# Mutations in a minibinder directed against FabZ

The target is the 3-hydroxyacyl-[acyl-carrier-protein] dehydratase FabZ of Buchnera aphidicola subsp. Acyrthosiphon pisum.

Target sequence: MNVINNTLNIKKIFKILPHRYPFLLIDRVLNFEKFKYLQAIKNCSINEPYFQGHFSNEPVFPGVLIIESMAQAASILIYKSTGELNINKLYYFVGVDDTRFKKIAIPGDQIFIKVTILKSNKNILIFKNIAVVNNDIICKSKIVFAKKYLF

Starting binder sequence: HFLANMEAIILFILAIYFEALEAAKKAKSVKEARKNFKRIAKKKYKQFSKEYPENAKLFKSLAKATKQEFELYLKKLFPKEEKKLQ

Predicted starting complex, target first:
Amino acid sequence: MNVINNTLNIKKIFKILPHRYPFLLIDRVLNFEKFKYLQAIKNCSINEPYFQGHFSNEPVFPGVLIIESMAQAASILIYKSTGELNINKLYYFVGVDDTRFKKIAIPGDQIFIKVTILKSNKNILIFKNIAVVNNDIICKSKIVFAKKYLF
Amino acid sequence: HFLANMEAIILFILAIYFEALEAAKKAKSVKEARKNFKRIAKKKYKQFSKEYPENAKLFKSLAKATKQEFELYLKKLFPKEEKKLQ
Repeated sequence: MNVINNTLNIKKIFKILPHRYPFLLIDRVLNFEKFKYLQAIKNCSINEPYFQGHFSNEPVFPGVLIIESMAQAASILIYKSTGELNINKLYYFVGVDDTRFKKIAIPGDQIFIKVTILKSNKNILIFKNIAVVNNDIICKSKIVFAKKYLF
Repeated sequence: HFLANMEAIILFILAIYFEALEAAKKAKSVKEARKNFKRIAKKKYKQFSKEYPENAKLFKSLAKATKQEFELYLKKLFPKEEKKLQ
């Protein structure tokens, strides 16, 4: 009984994230451990809207959308770790730090994202994140969530 | 609308990214492309921060990340200049 099935398909992700087409970027959660980390997939398809127009002859997935994908993955981990949607009103994406873009992602790439809780206190939650394509790290970043309280 | 505010993050990123890359393709040098990026990023930061003041700190940090990505594209757009600047 050592198999852990912590996968989330798109229908389960719809229940967690409010984002929809074309702003929902996470396609699948592969695994997570509450209060520790989450692994997810962003598939790059030629049919995505940001490949239209002046990029048609050299389509590139914008690297800062990898950062947004990391933020969406981190938001899923927050939900799975802390529970109900009411807790989601307490966490806001407020900053990005220590970002390194190492390689460009293109249509046909499958981006594997791992977000890991680095620091958590009363006011702030910080994630250390990587994105990988074909066993190459293509992006590293830190993402900051602020914790806010309702009155 | 809560969707409009969340979508503003992605729209901000894409507004800088695509406008700056289009200007870089028309630029004659790396120096001109960097100058244009700074102008575009400042303009978009002011526009989006006026409409979404609660996100101003986030927009500033995202613009910094976008600048780092833009430098990668400059190496691809101007490979001869990058090699000669060693």

All structures and effects described here are computed predictions, and no binding has been measured.

1. I13->V has no predicted effect on binding. In the binder's first helix, both isoleucine and the shorter valine rest against target V64, so the extra carbon seems dispensable. The starting sequence remains the working design.

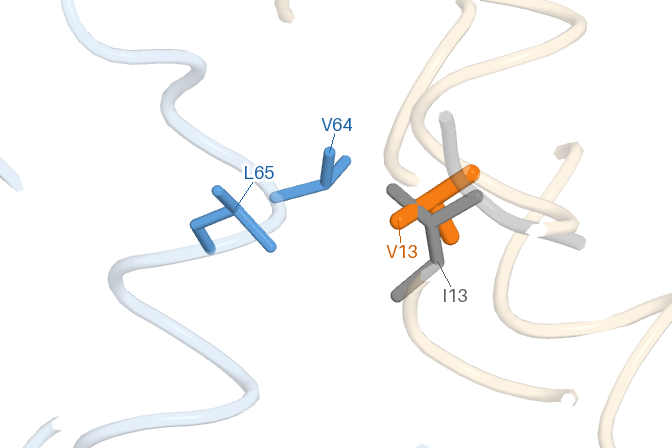
I13->V beside target V64 and L65, with the old side chain gray, the new one orange and target residues blue. In every panel, a dashed line is a polar contact in that particular model; the text counts only contacts that most of the models share.

2. I10->V leaves the modelled binder no more or less sticky toward the target. This first-helix isoleucine meets target F23, L65 and E68, whereas valine keeps F23 and E68 but falls short of L65. The remaining packing apparently suffices, and the mutation is not retained.

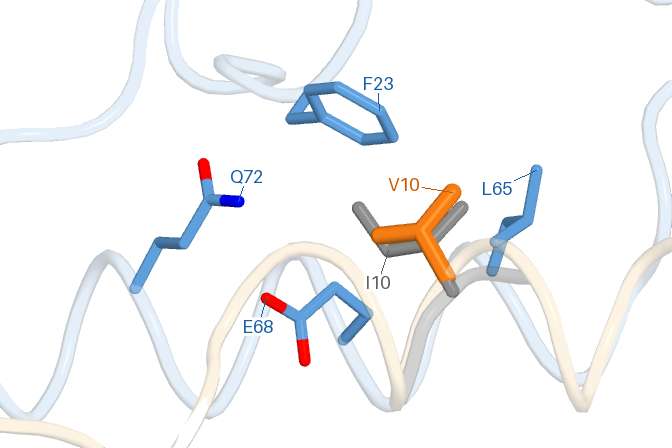
I10->V with target F23, L65, E68 and Q72.

3. Taken together, I10->L, Y17->F and E69->Q appear to disfavor predicted binding. In the first helix, L10 loses target L65, while F17 stays against target P62. In the third helix, E69 hydrogen-bonds to the backbone of target G63 and V64, but the uncharged Q69 keeps only the bond to G63. Either loss could contribute, and the mutant is set aside.

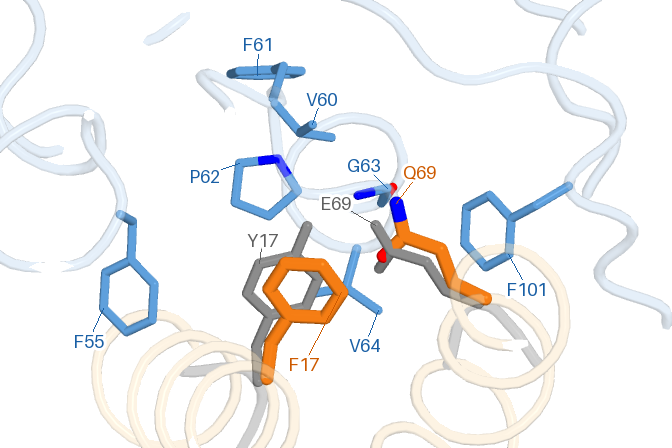
E69->Q and Y17->F near target P62, G63, V64 and F101.

4. A65->I is predicted to weaken binding. The third-helix alanine touches target T99, and isoleucine also reaches V64, V96 and F101. Elsewhere, binder F2 and A4 find target Y79 and Y92, but binder L3 leaves target P18 and binder S61 loses its hydrogen bond to the target V96 backbone. The added bulk probably shifts the binder on its site, and alanine is kept.

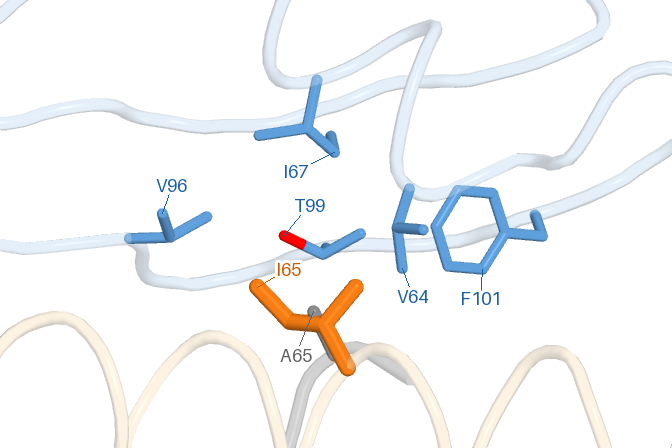
A65->I among target V64, I67, V96, T99 and F101.

5. E7->N, Y17->F and E69->M together leave the binder about as sticky as before in the model. Binder N7 and F17 preserve the contacts with target F23 and P62, respectively. M69 gives up the backbone hydrogen bonds and lies against target G63, V64, F101 and I104, while binder K76 gains a salt bridge to target E58. These gains may offset the lost bonds. The working design is unchanged.

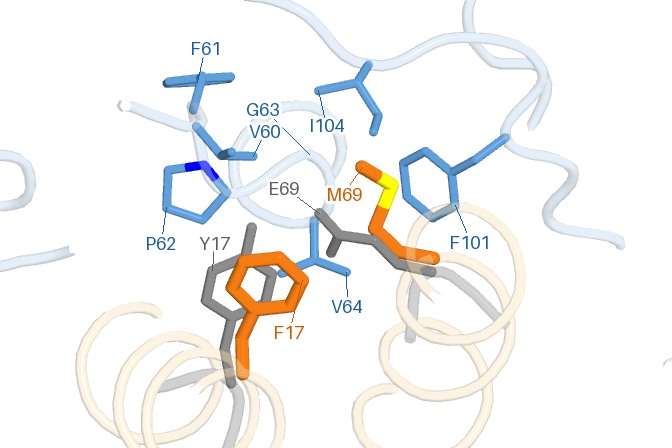
E69->M and Y17->F near target P62, G63, V64, F101 and I104.

6. As a group, F2->W, E7->M and Y73->T appear binding-neutral in the prediction. Binder F2 has no stable partner, and tryptophan only grazes target P18 and L85. M7 keeps the contact with target F23. In the third helix, T73 loses the tyrosine's contacts with target V60 and I104, which suggests that they are expendable in this combination. None of the mutations is adopted.

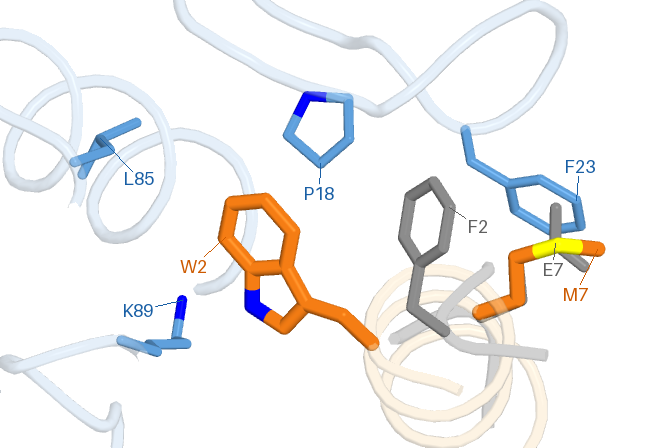
F2->W and E7->M with target P18, F23, L85 and K89.

7. K57->E has no computed effect on binding. Both side chains merely brush target V94 from the third helix, and a position so peripheral plausibly tolerates either charge. Lysine stays.

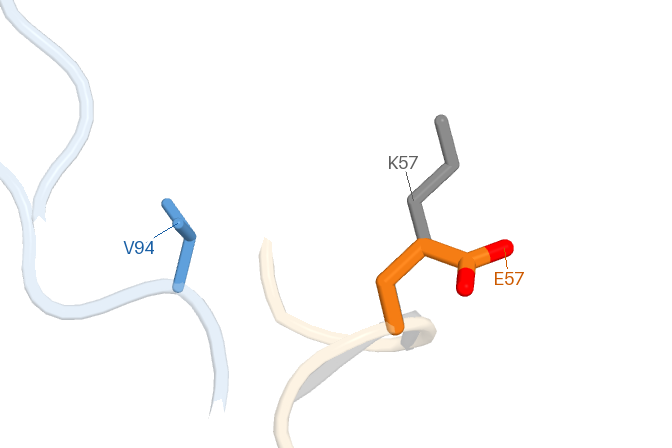
K57->E beside target V94.

8. L11->H makes the binder neither more nor less sticky in the prediction. Like leucine, histidine lies against target F23 from the first helix, so this contact seems to accept a more polar ring. The working design keeps leucine.

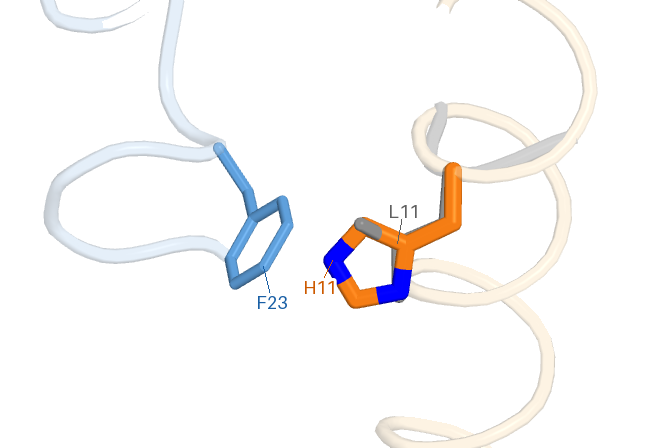
L11->H beside target F23.

9. In combination, Y17->L, L58->W and Y73->Q appear to disfavor predicted binding strongly. In the working design, Y17 covers target P62, L58 rests on the target strand at F93, V94 and G95, and Y73 meets target V60 and I104. The mutant cannot be placed reliably, so its contacts are unknown. Tryptophan may crowd the strand, but its effect cannot be separated from the others. All are discarded.

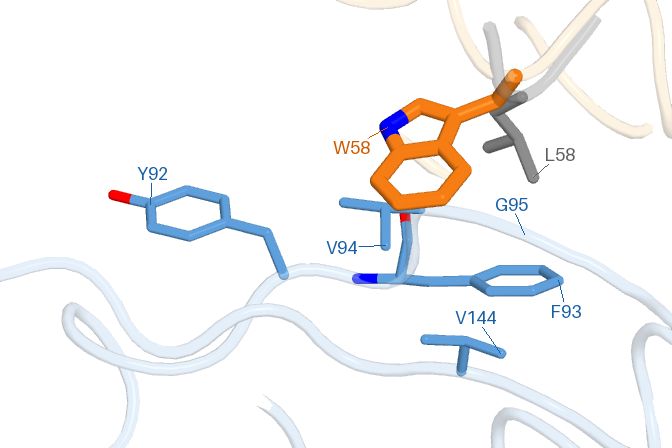
L58->W, laid onto the working design's pose, near target F93, V94 and G95.

10. F2->Y, L21->Q and E54->K together improve predicted binding. At the start of the binder's first helix, Y2 meets target H19 and F145, where phenylalanine had no stable contact. Further along, Q21 gives up the leucine's contact with target F55. In the third helix, the previously unengaged position 54 now puts a positive charge near target K148, which would ordinarily be unfavorable. Binder K76 also forms a salt bridge with target E58. That bridge and the tyrosine's contacts are plausible contributors, although no mutation is isolated. This mutant becomes the working design.

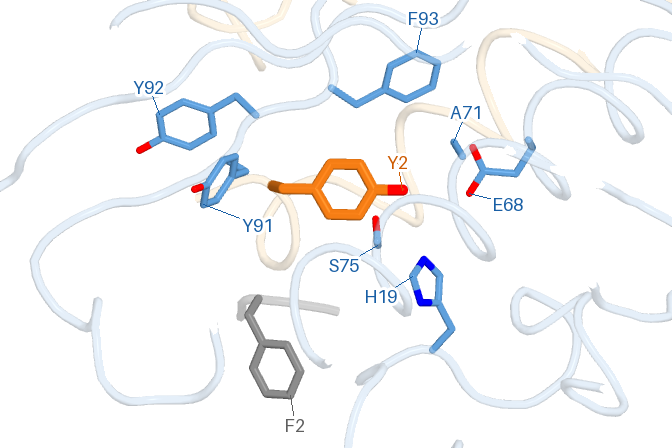
F2->Y, with the old binder laid onto the new pose, near target H19, E68, Y91 and F93.

11. H1->I, M6->S and Y17->F jointly render the modelled binder less sticky toward the target. The binder's terminal residue only skims the target near L90 in either form. S6 trades the methionine's packing against target P18 and H19 for hydrogen bonds to H19 and E68, and F17 adds target V60 to P62. Binder I9, F18 and Q68 pick up target F93, H54 and R100, respectively, but Q68 loses its contact and backbone hydrogen bond with target T99. The new interactions may not repay these losses, and the mutant is dropped.

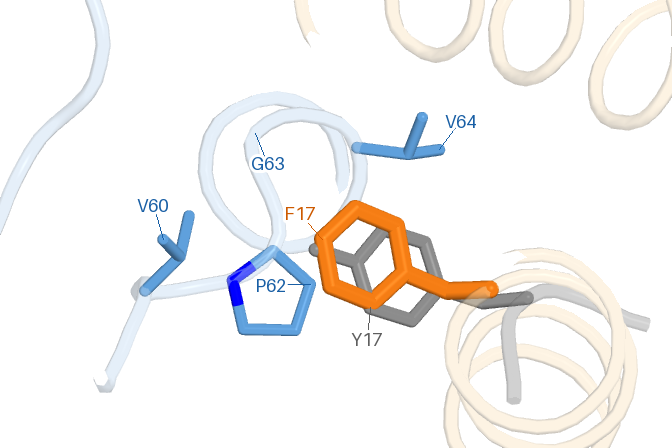
Y17->F with target V60, P62, G63 and V64.

12. Taken on its own, Q68->N appears binding-neutral in the model. The shorter third-helix amide no longer lies against target T99, yet it still hydrogen-bonds to that residue's backbone and touches target F101. Binder I9 also gains target F93. The preserved bond may matter more than side-chain length. Glutamine is retained.

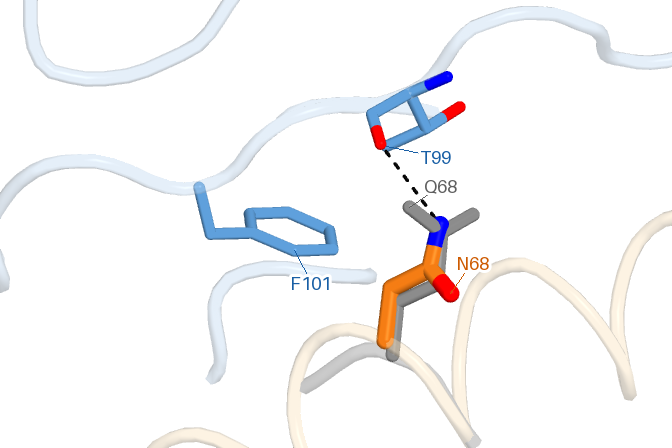
Q68->N with target T99 and F101.

13. E69->R is predicted to weaken binding severely. Glutamate accepts hydrogen bonds from the backbone of target G63 and V64, at the start of a helix, where free NH groups typically welcome negative charge. Arginine is larger, positive and unable to accept those bonds. This mismatch may explain why no reliable complex emerges, and the mutation is rejected.

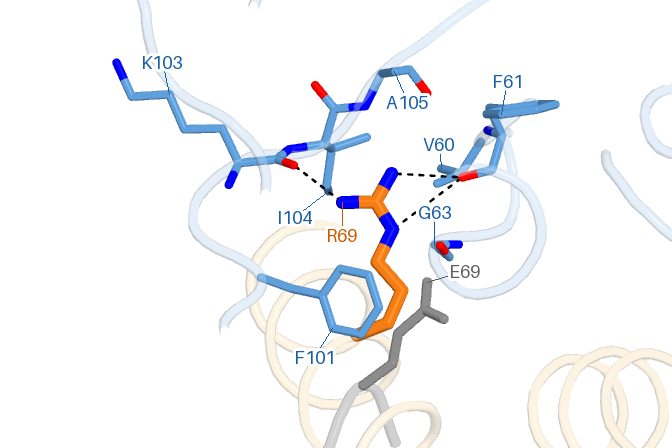
E69->R near target V60, F61, G63, F101 and I104.

14. E69->Q renders the binder far less sticky in the prediction. Glutamine keeps the hydrogen bonds to target G63 and V64 and the contact with F101, while binder Q68 trades packing against target T99 for a bond to the F101 backbone. These small changes do not explain so large a loss. A neutral amide may make weaker bonds than a carboxylate, without the nonpolar packing that perhaps compensates in the M69 mutant. Glutamate stays.

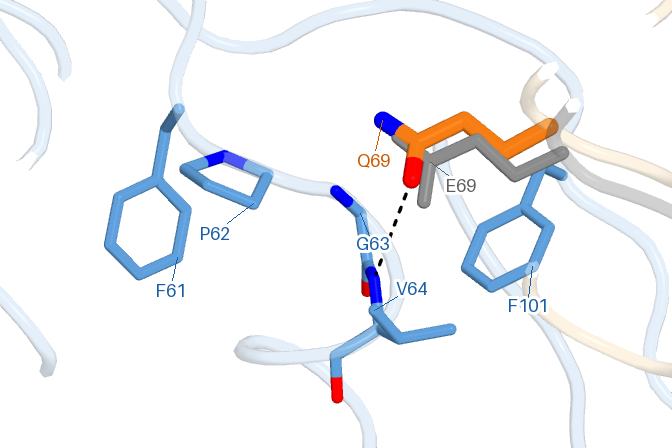
E69->Q with target F61, P62, G63, V64 and F101.

15. Taken on its own, F18->V appears to disfavor predicted binding strongly. The first-helix phenylalanine lies against target Y50, whereas valine only grazes target H54. Binder E69 gains target P62, and binder Q68 loses packing against target T99. The missing aromatic contact is the likely cause, and phenylalanine is kept.

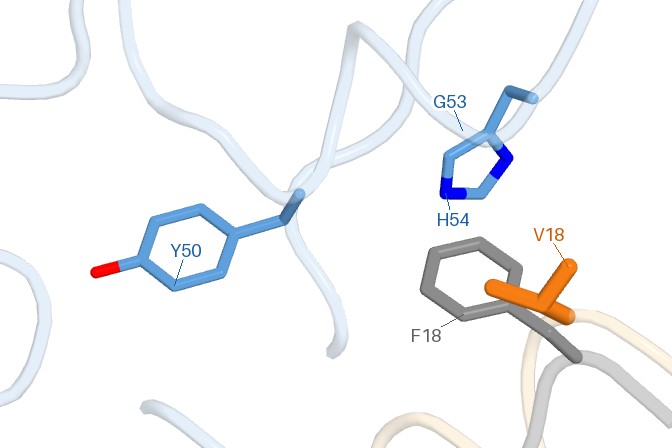
F18->V with target Y50, G53 and H54.

16. T66->I improves predicted binding. Both side chains meet target V64 from the third helix, but isoleucine replaces a hydroxyl with additional hydrocarbon, which probably suits the nonpolar valine better. Binder I10 also gains a contact with target L25. The mutation joins the working design.

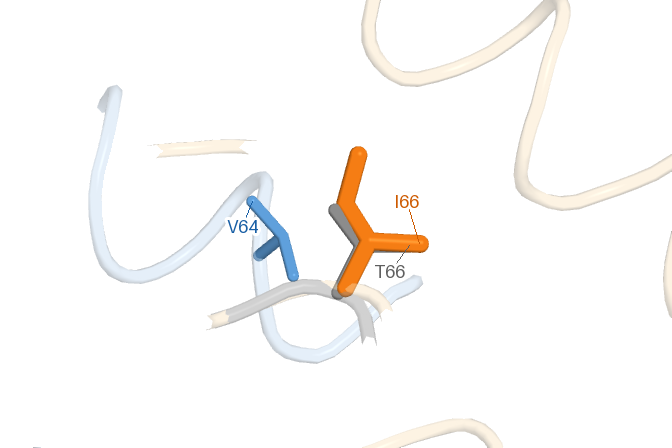
T66->I beside target V64.

The best design therefore carries F2->Y, L21->Q, E54->K and T66->I. It is predicted to bind far better than the starting sequence, and its interface is modelled with confidence.

Final binder sequence: HYLANMEAIILFILAIYFEAQEAAKKAKSVKEARKNFKRIAKKKYKQFSKEYPKNAKLFKSLAKAIKQEFELYLKKLFPKEEKKLQ

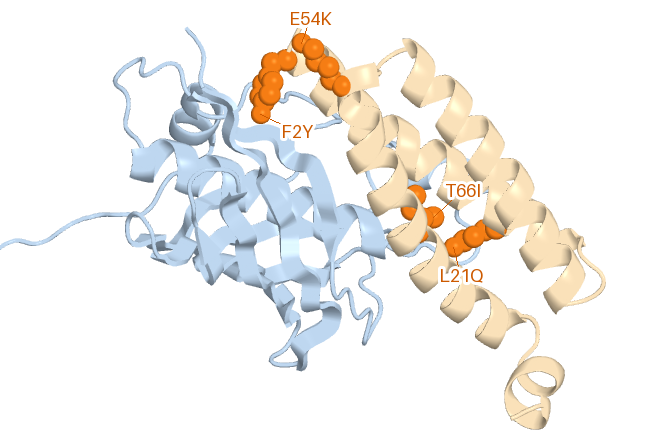
The final complex, with the target pale blue, the binder pale orange and the side chains that differ from the start as orange spheres.

The predictions favor a largely nonpolar interface secured by hydrogen bonds to the target backbone. In the binder's first helix, they favor an aromatic residue at 18 against target Y50 and F55, and aliphatic residues at 10, 13 and 14 across target F23, V64 and L65. Binder M6 and Y17 cover target P18 and P62, although neither is tested alone. Y2 arrives in an improved mutant but is not among the final interface contacts, so its role is uncertain.

In the third helix, the predictions favor glutamate at 69 against the backbone of target G63 and V64, isoleucine at 66 beside target V64, and a small residue at 65. Binder L58 lies on the target strand, S61 and an amide at 68 bond to the backbone of target V96 and T99, and K76 pairs with target E58. Binder positions 11 and 57 tolerate the substitutions tried. The changes to avoid are arginine or glutamine at 69, valine at 18 and isoleucine at 65, where the added contacts come with weaker predicted binding.